# Mutating a minibinder against CbiX

The target was the cobalamin biosynthesis protein CbiX from Pseudomonadota.

Target sequence: MWSSKMTILKKRRYHMLLKKNSTAVVLLAHGSSDPNWKNPFIELTKETLLEGGLRKVSLAFFELEKPSLEDIVAKLHTEGEKNIFIFPVLLANGYHLKIDLPKRLKLLNEKYPGLEFATGSALIEQLNVRKSISELIKQVTFS

Starting binder: MIDFSGMTDEEIDAYIQRARSAAELKPILEGLDALFDAKIEAGDSDGAQRVLDRMQLAIDVRRALSQ

Nothing was measured at the bench: all structures and effects on binding are computed predictions.

1. The first candidate combined L52K and R63K. Binder L52 had rested against target I42, T45 and K46, and R63 against the similarly charged target R55. It ranked lower than the starting design. The binder adopted a different pose, with K52 hydrogen bonding to the target's L49 backbone and touching L50, while K63 found no lasting partner. Charge at a formerly hydrophobic contact may have driven the shift.

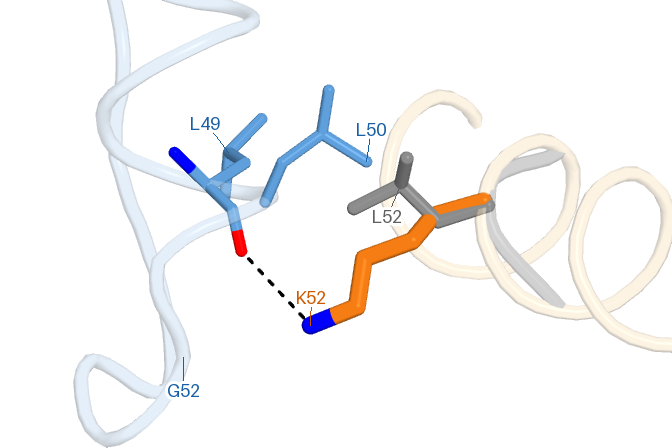
L52K near target L49, L50 and G52, with the old binder overlaid on the new pose, the old side chain gray, the new one orange and target residues blue. The close-ups each come from a single predicted structure, whose polar contacts are dashed; the discussion ignores those that don't recur across predictions.

2. I40E and D53E changed two peripheral binder residues, which had grazed target N39 and E43, and K75, respectively. The candidate was a far poorer predicted binder. It could not be placed reliably, so repulsion between E40 and target E43 is only a possible explanation.

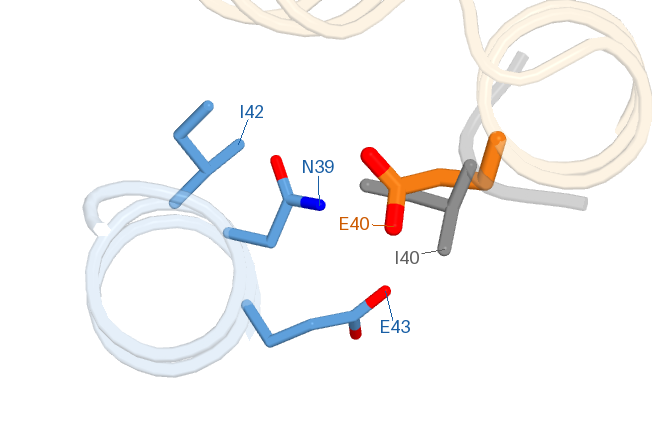
I40E with target N39, I42 and E43.

3. Next came D33E, A48Q and R63A. Binder D33 had formed a salt bridge with target K46, A48 had brushed I42, and R63 had met R55. This candidate ranked lower. E33 lay against target L50, Q48 reached I42, and A63 had no stable contact. Target K46 lost its salt bridges to both positions 33 and 37, a plausible cost.

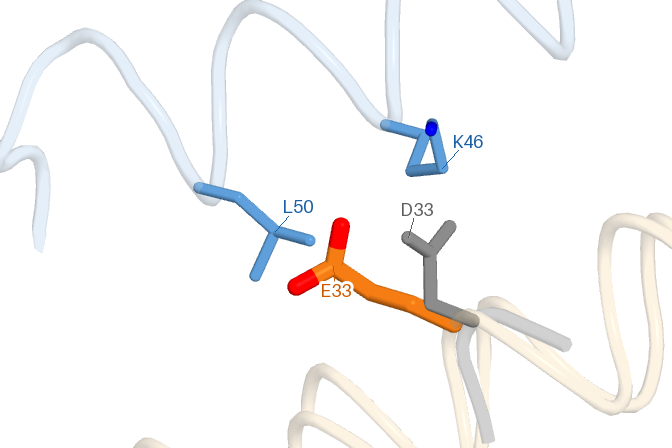
D33E with target K46 and L50.

4. D37E, Q49F and R63V replaced the binder's other salt bridge to target K46, a glutamine that hydrogen bonded to K38 and touched I42, and the arginine beside R55. The ranking was essentially unchanged. F49 spread across target I42, L59, F61 and P67, E37 kept the bridge but lay near acidic E43, and V63 lost contact. Gains and losses may have cancelled.

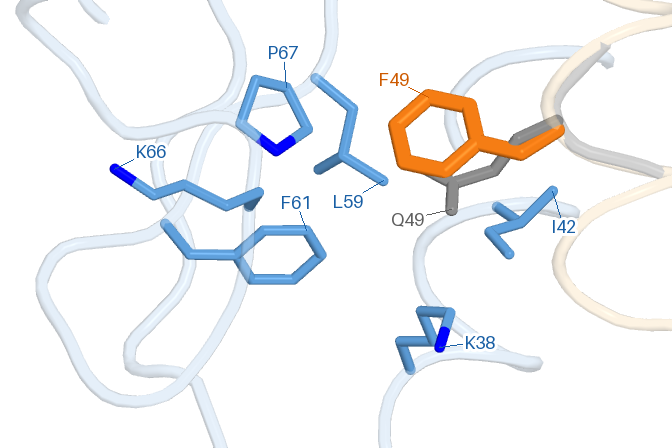
Q49F with target K38, I42, L59, F61 and P67.

5. Q49M altered the same glutamine, together with M55I, where the binder's methionine had leaned on target K46. The result was a better predicted binder and became the best design so far. M49 contacted target I42 and L59, and I55 covered K46 and L49. Binder D33 also reached target L50, and D53 paired with K75. More hydrophobic packing probably helped, though the two mutations' shares were unresolved.

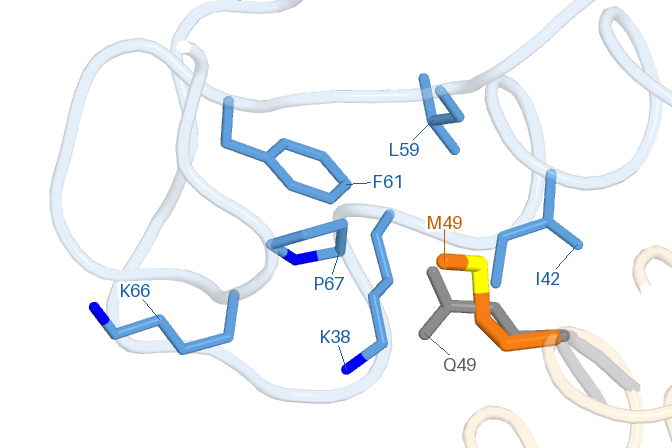
Q49M with target K38, I42, L59 and F61.

6. On that background, D33S, F36H and I40M changed the binder's second helix. D33 had contacted target K46 and L50, F36 had covered I42, E43 and K46, and I40 now touched N39 and E43. The candidate ranked higher, and all three mutations were carried forward. S33 hydrogen bonded to K46, H36 kept I42 and K46, and M40 added I42 to its contacts, although binder D37 now sat near E43. The mixture may better suit a surface where charges surround an isoleucine.

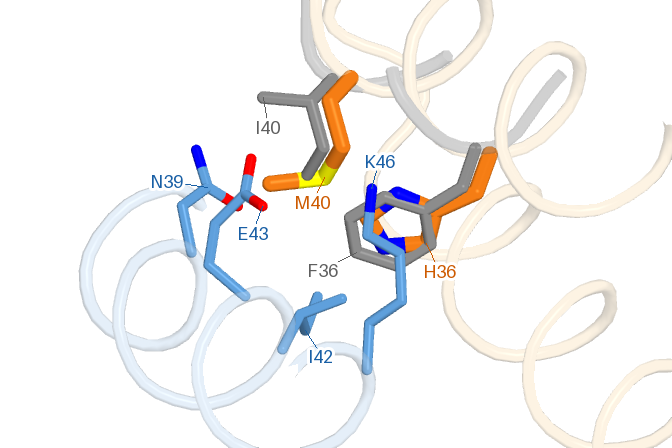
F36H and I40M with target N39, I42, E43 and K46.

7. M49I was tried alone, at a methionine that by now lay against target K38 and I42. It gave a poorer predicted binder. Isoleucine kept both neighbors, but the salt bridge from binder D46 to K38 disappeared. Branching close to the backbone may have fitted less comfortably here.

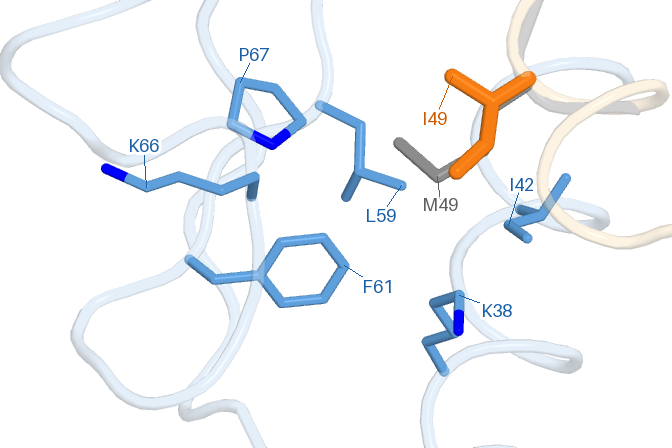
M49I with target K38, I42, L59 and F61.

8. M49F put an aromatic ring in place of that contact with target K38 and I42. It ranked about level with the best design so far, and methionine stayed. The ring added target L59, F61 and P67, while binder M40 lost I42. The site apparently had room for bulk without rewarding it.

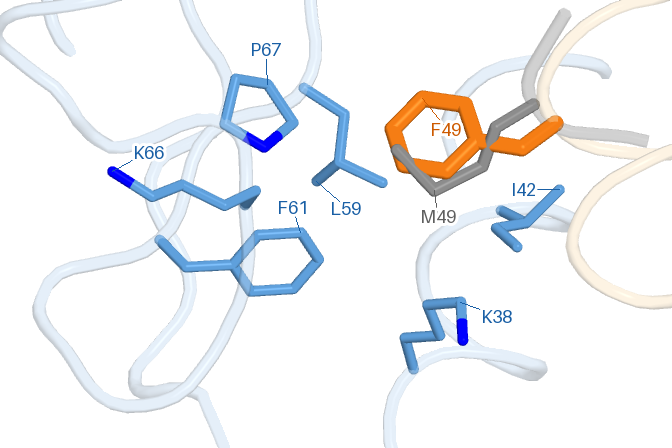
M49F with target K38, I42, L59, F61 and P67.

9. L52N exchanged the binder leucine lying on target I42, T45 and K46 for a polar amide. This was a better predicted binder and the new best design so far. N52 hydrogen bonded to the I42 backbone and still touched K46, and binder Q56 made contact with target L49. A well-placed hydrogen bond seemed worth more than leucine's broader packing.

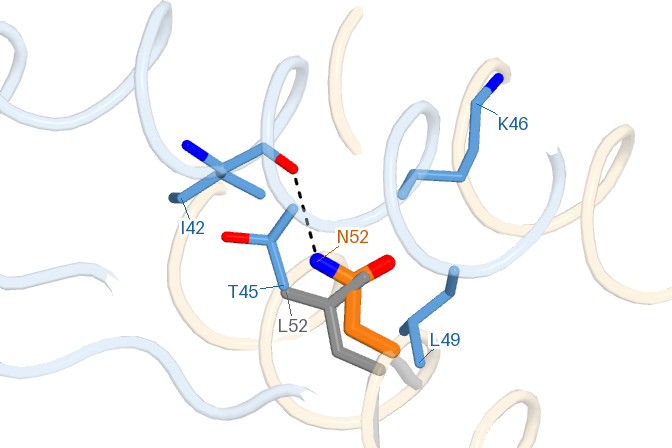
L52N with target I42, T45, K46 and L49.

10. L25A, N52L and R63Q changed a binder leucine with no regular target contact, the asparagine bonded to I42, and the arginine against R55. The candidate ranked lower. A25 stayed off the interface, Q63 still met R55, and binder D53 paired with target K75. Leucine regained its old contacts, but the backbone hydrogen bond and Q56's contact with target L49 vanished. Undoing the previous gain probably contributed.

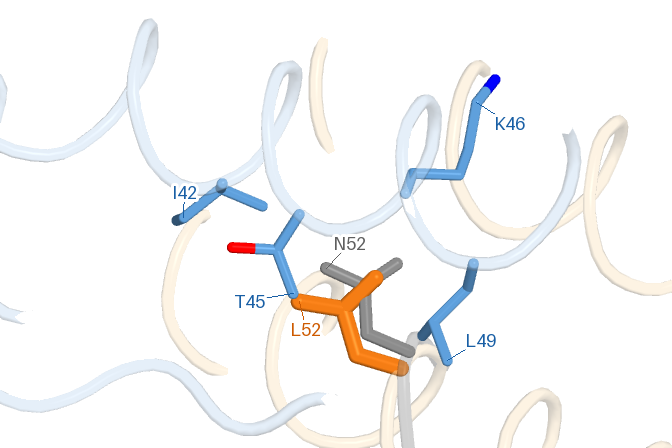
N52L with target I42, T45, K46 and L49.

11. S33G and A48M replaced the binder serine bonded to target K46 and the alanine that just reached I42. The pair made a poorer predicted binder. M48 settled on I42, while G33 merely skimmed L50. Target K46 lost the serine's bond and its contact with binder I55, and the M40–N39 and D46–K38 binder–target contacts also went. These losses presumably outweighed the added packing.

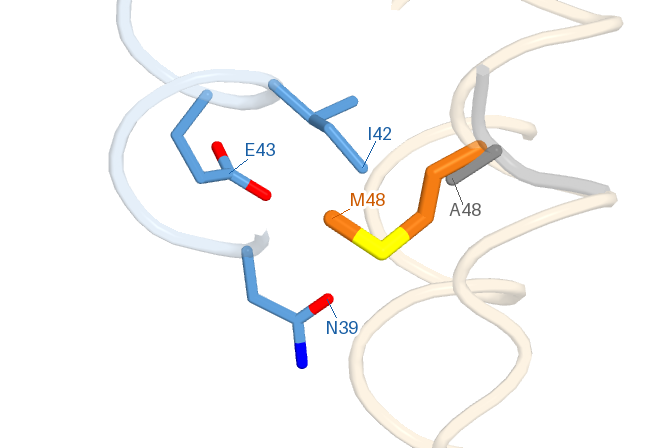
A48M with target N39, I42 and E43.

12. I55T placed a smaller, polar residue where the binder's isoleucine had spanned target K46 and L49. It ranked lower. T55 held only L49, and although binder H36 and N52 gained target E43 and T45, respectively, a larger nonpolar side chain seemed better suited to covering the lysine's aliphatic stem.

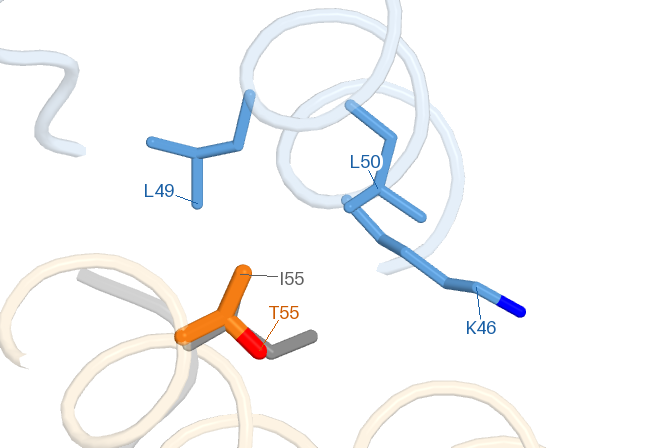
I55T with target K46, L49 and L50.

13. M49L, N52T and R63P altered the binder's contacts with target K38 and I42, with I42 and K46, and with R55, respectively. This candidate ranked far lower. L49 of the binder traded K38 for L59, T52 touched T45 and K46 without the backbone bond, and P63 had no persistent partner. Proline may also have strained the helix, but no single cause was isolated.

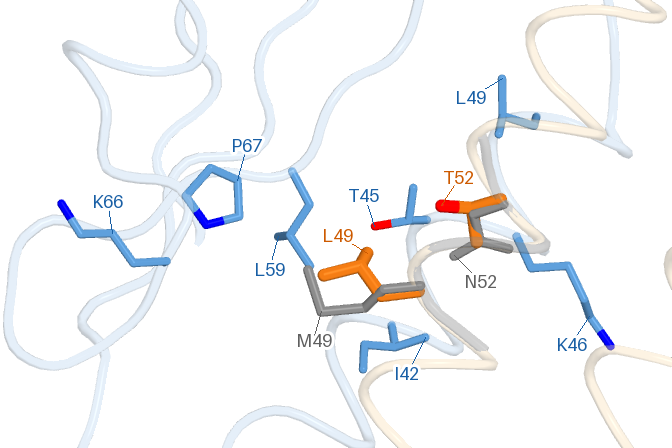
M49L and N52T with target I42, T45, K46 and L59.

14. N52S shortened the binder side chain that bonded to the target's I42 backbone and touched K46. A poorer predicted binder resulted. Serine only grazed target K46 and L49, while binder S33 lost its bond to K46 and Q56 its contact with L49. Serine was probably too short to stand in for asparagine.

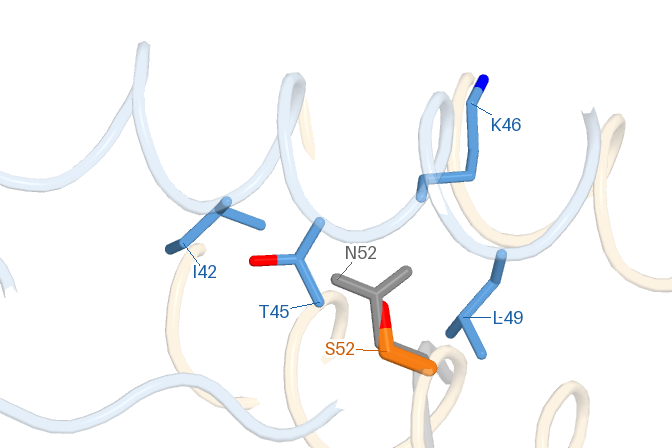
N52S with target I42, T45, K46 and L49.

15. S45P and Q56M came together. Binder S45 had hydrogen bonded to target N39, while Q56 had touched L49 and K56 and bonded to the backbone of R55 and V57. The candidate ranked lower. P45 rested on target K38, and M56 on L49, K56 and V57. Neither side chain could replace the hydrogen bonds, which likely mattered.

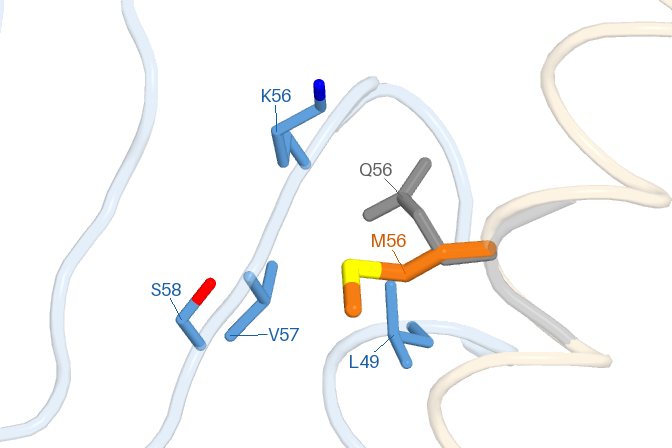
Q56M near target L49, K56, V57 and S58, with the old binder overlaid on the new pose.

16. N52D and R63L replaced the binder amide bonded to target I42 and the arginine beside R55. This was a poorer predicted binder. L63 still touched R55 and D52 touched K46, but the backbone bond was gone, as was binder Q56's contact with target L49. Aspartate resembles asparagine in shape but cannot donate to a backbone carbonyl, a likely part of the loss.

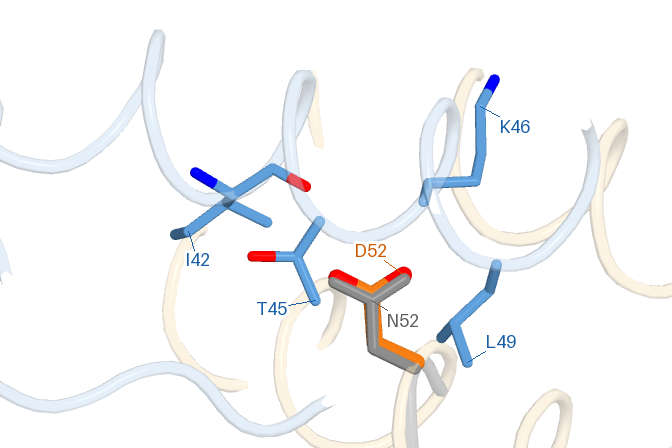
N52D with target I42, T45, K46 and L49.

17. S45D and M49E introduced acids where the binder had bonded to target N39 and leaned on K38 and I42. The ranking fell far lower. D45 kept a bond to N39, and E49 formed a salt bridge with K38 while touching I42. However, binder S33 lost its bond to target K46, and Q56 lost L49. Burying a carboxylate by I42, with binder D45 and D46 nearby, may have cost more than the bridge returned.

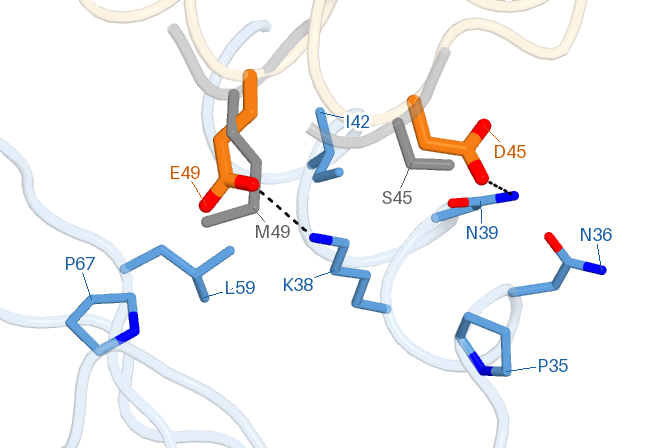
M49E and S45D with target K38, N39, I42 and L59.

18. S45D alone replaced the binder serine bonded to target N39. It ranked lower than the best design so far. Aspartate made only glancing contacts with target P35, N36, K38, N39 and I42. Since the N39 bond had survived in the previous candidate, its loss may not be the whole explanation. The milder decline here suggested that M49E had carried a cost of its own.

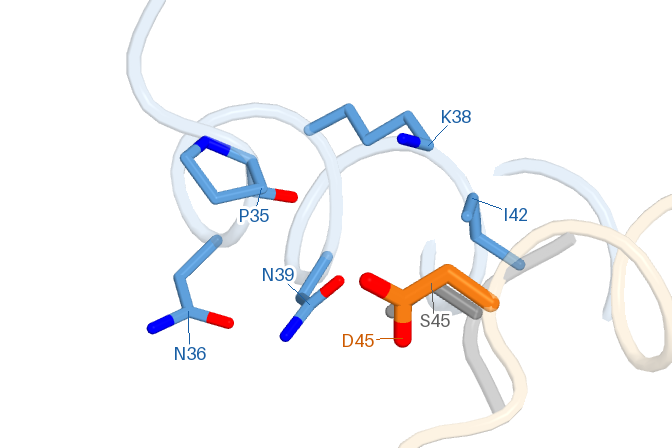
S45D with target P35, N36, K38, N39 and I42.

The best design overall was candidate 9, carrying D33S, F36H, I40M, Q49M, L52N and M55I. It was a far better predicted binder than the start, with a confidently modelled interface.

Final binder: MIDFSGMTDEEIDAYIQRARSAAELKPILEGLSALHDAKMEAGDSDGAMRVNDRIQLAIDVRRALSQ

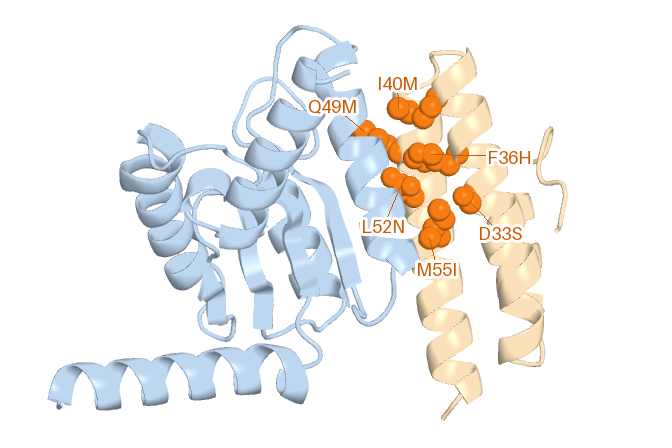
The final complex, with the target pale blue, the binder pale orange and side chains that differ from the start as orange spheres.

The predictions favored a binder that covered target I42, K46 and L49 while making well-placed hydrogen bonds. The clearest preference was asparagine at binder position 52, bonded to the I42 backbone. Position 49 suited methionine or phenylalanine, and position 55 suited isoleucine over threonine. S33, H36 and M40 were favored as a group. Around this core, the preferred design kept binder S45 bonded to target N39, Q56 bonded to the R55 and V57 backbone, I59 against L49, and salt bridges from D37, D46 and D60 to target K46, K38 and K56.

The predictions argued against isoleucine at binder position 49, serine at 52 and aspartate at 45. From combined mutations, they also cautioned against glutamate at 40 or 49, charge at 52 and prolines in the third helix. Binder R63 faced a like charge, yet no candidate replacing it ranked higher, though it was never changed alone.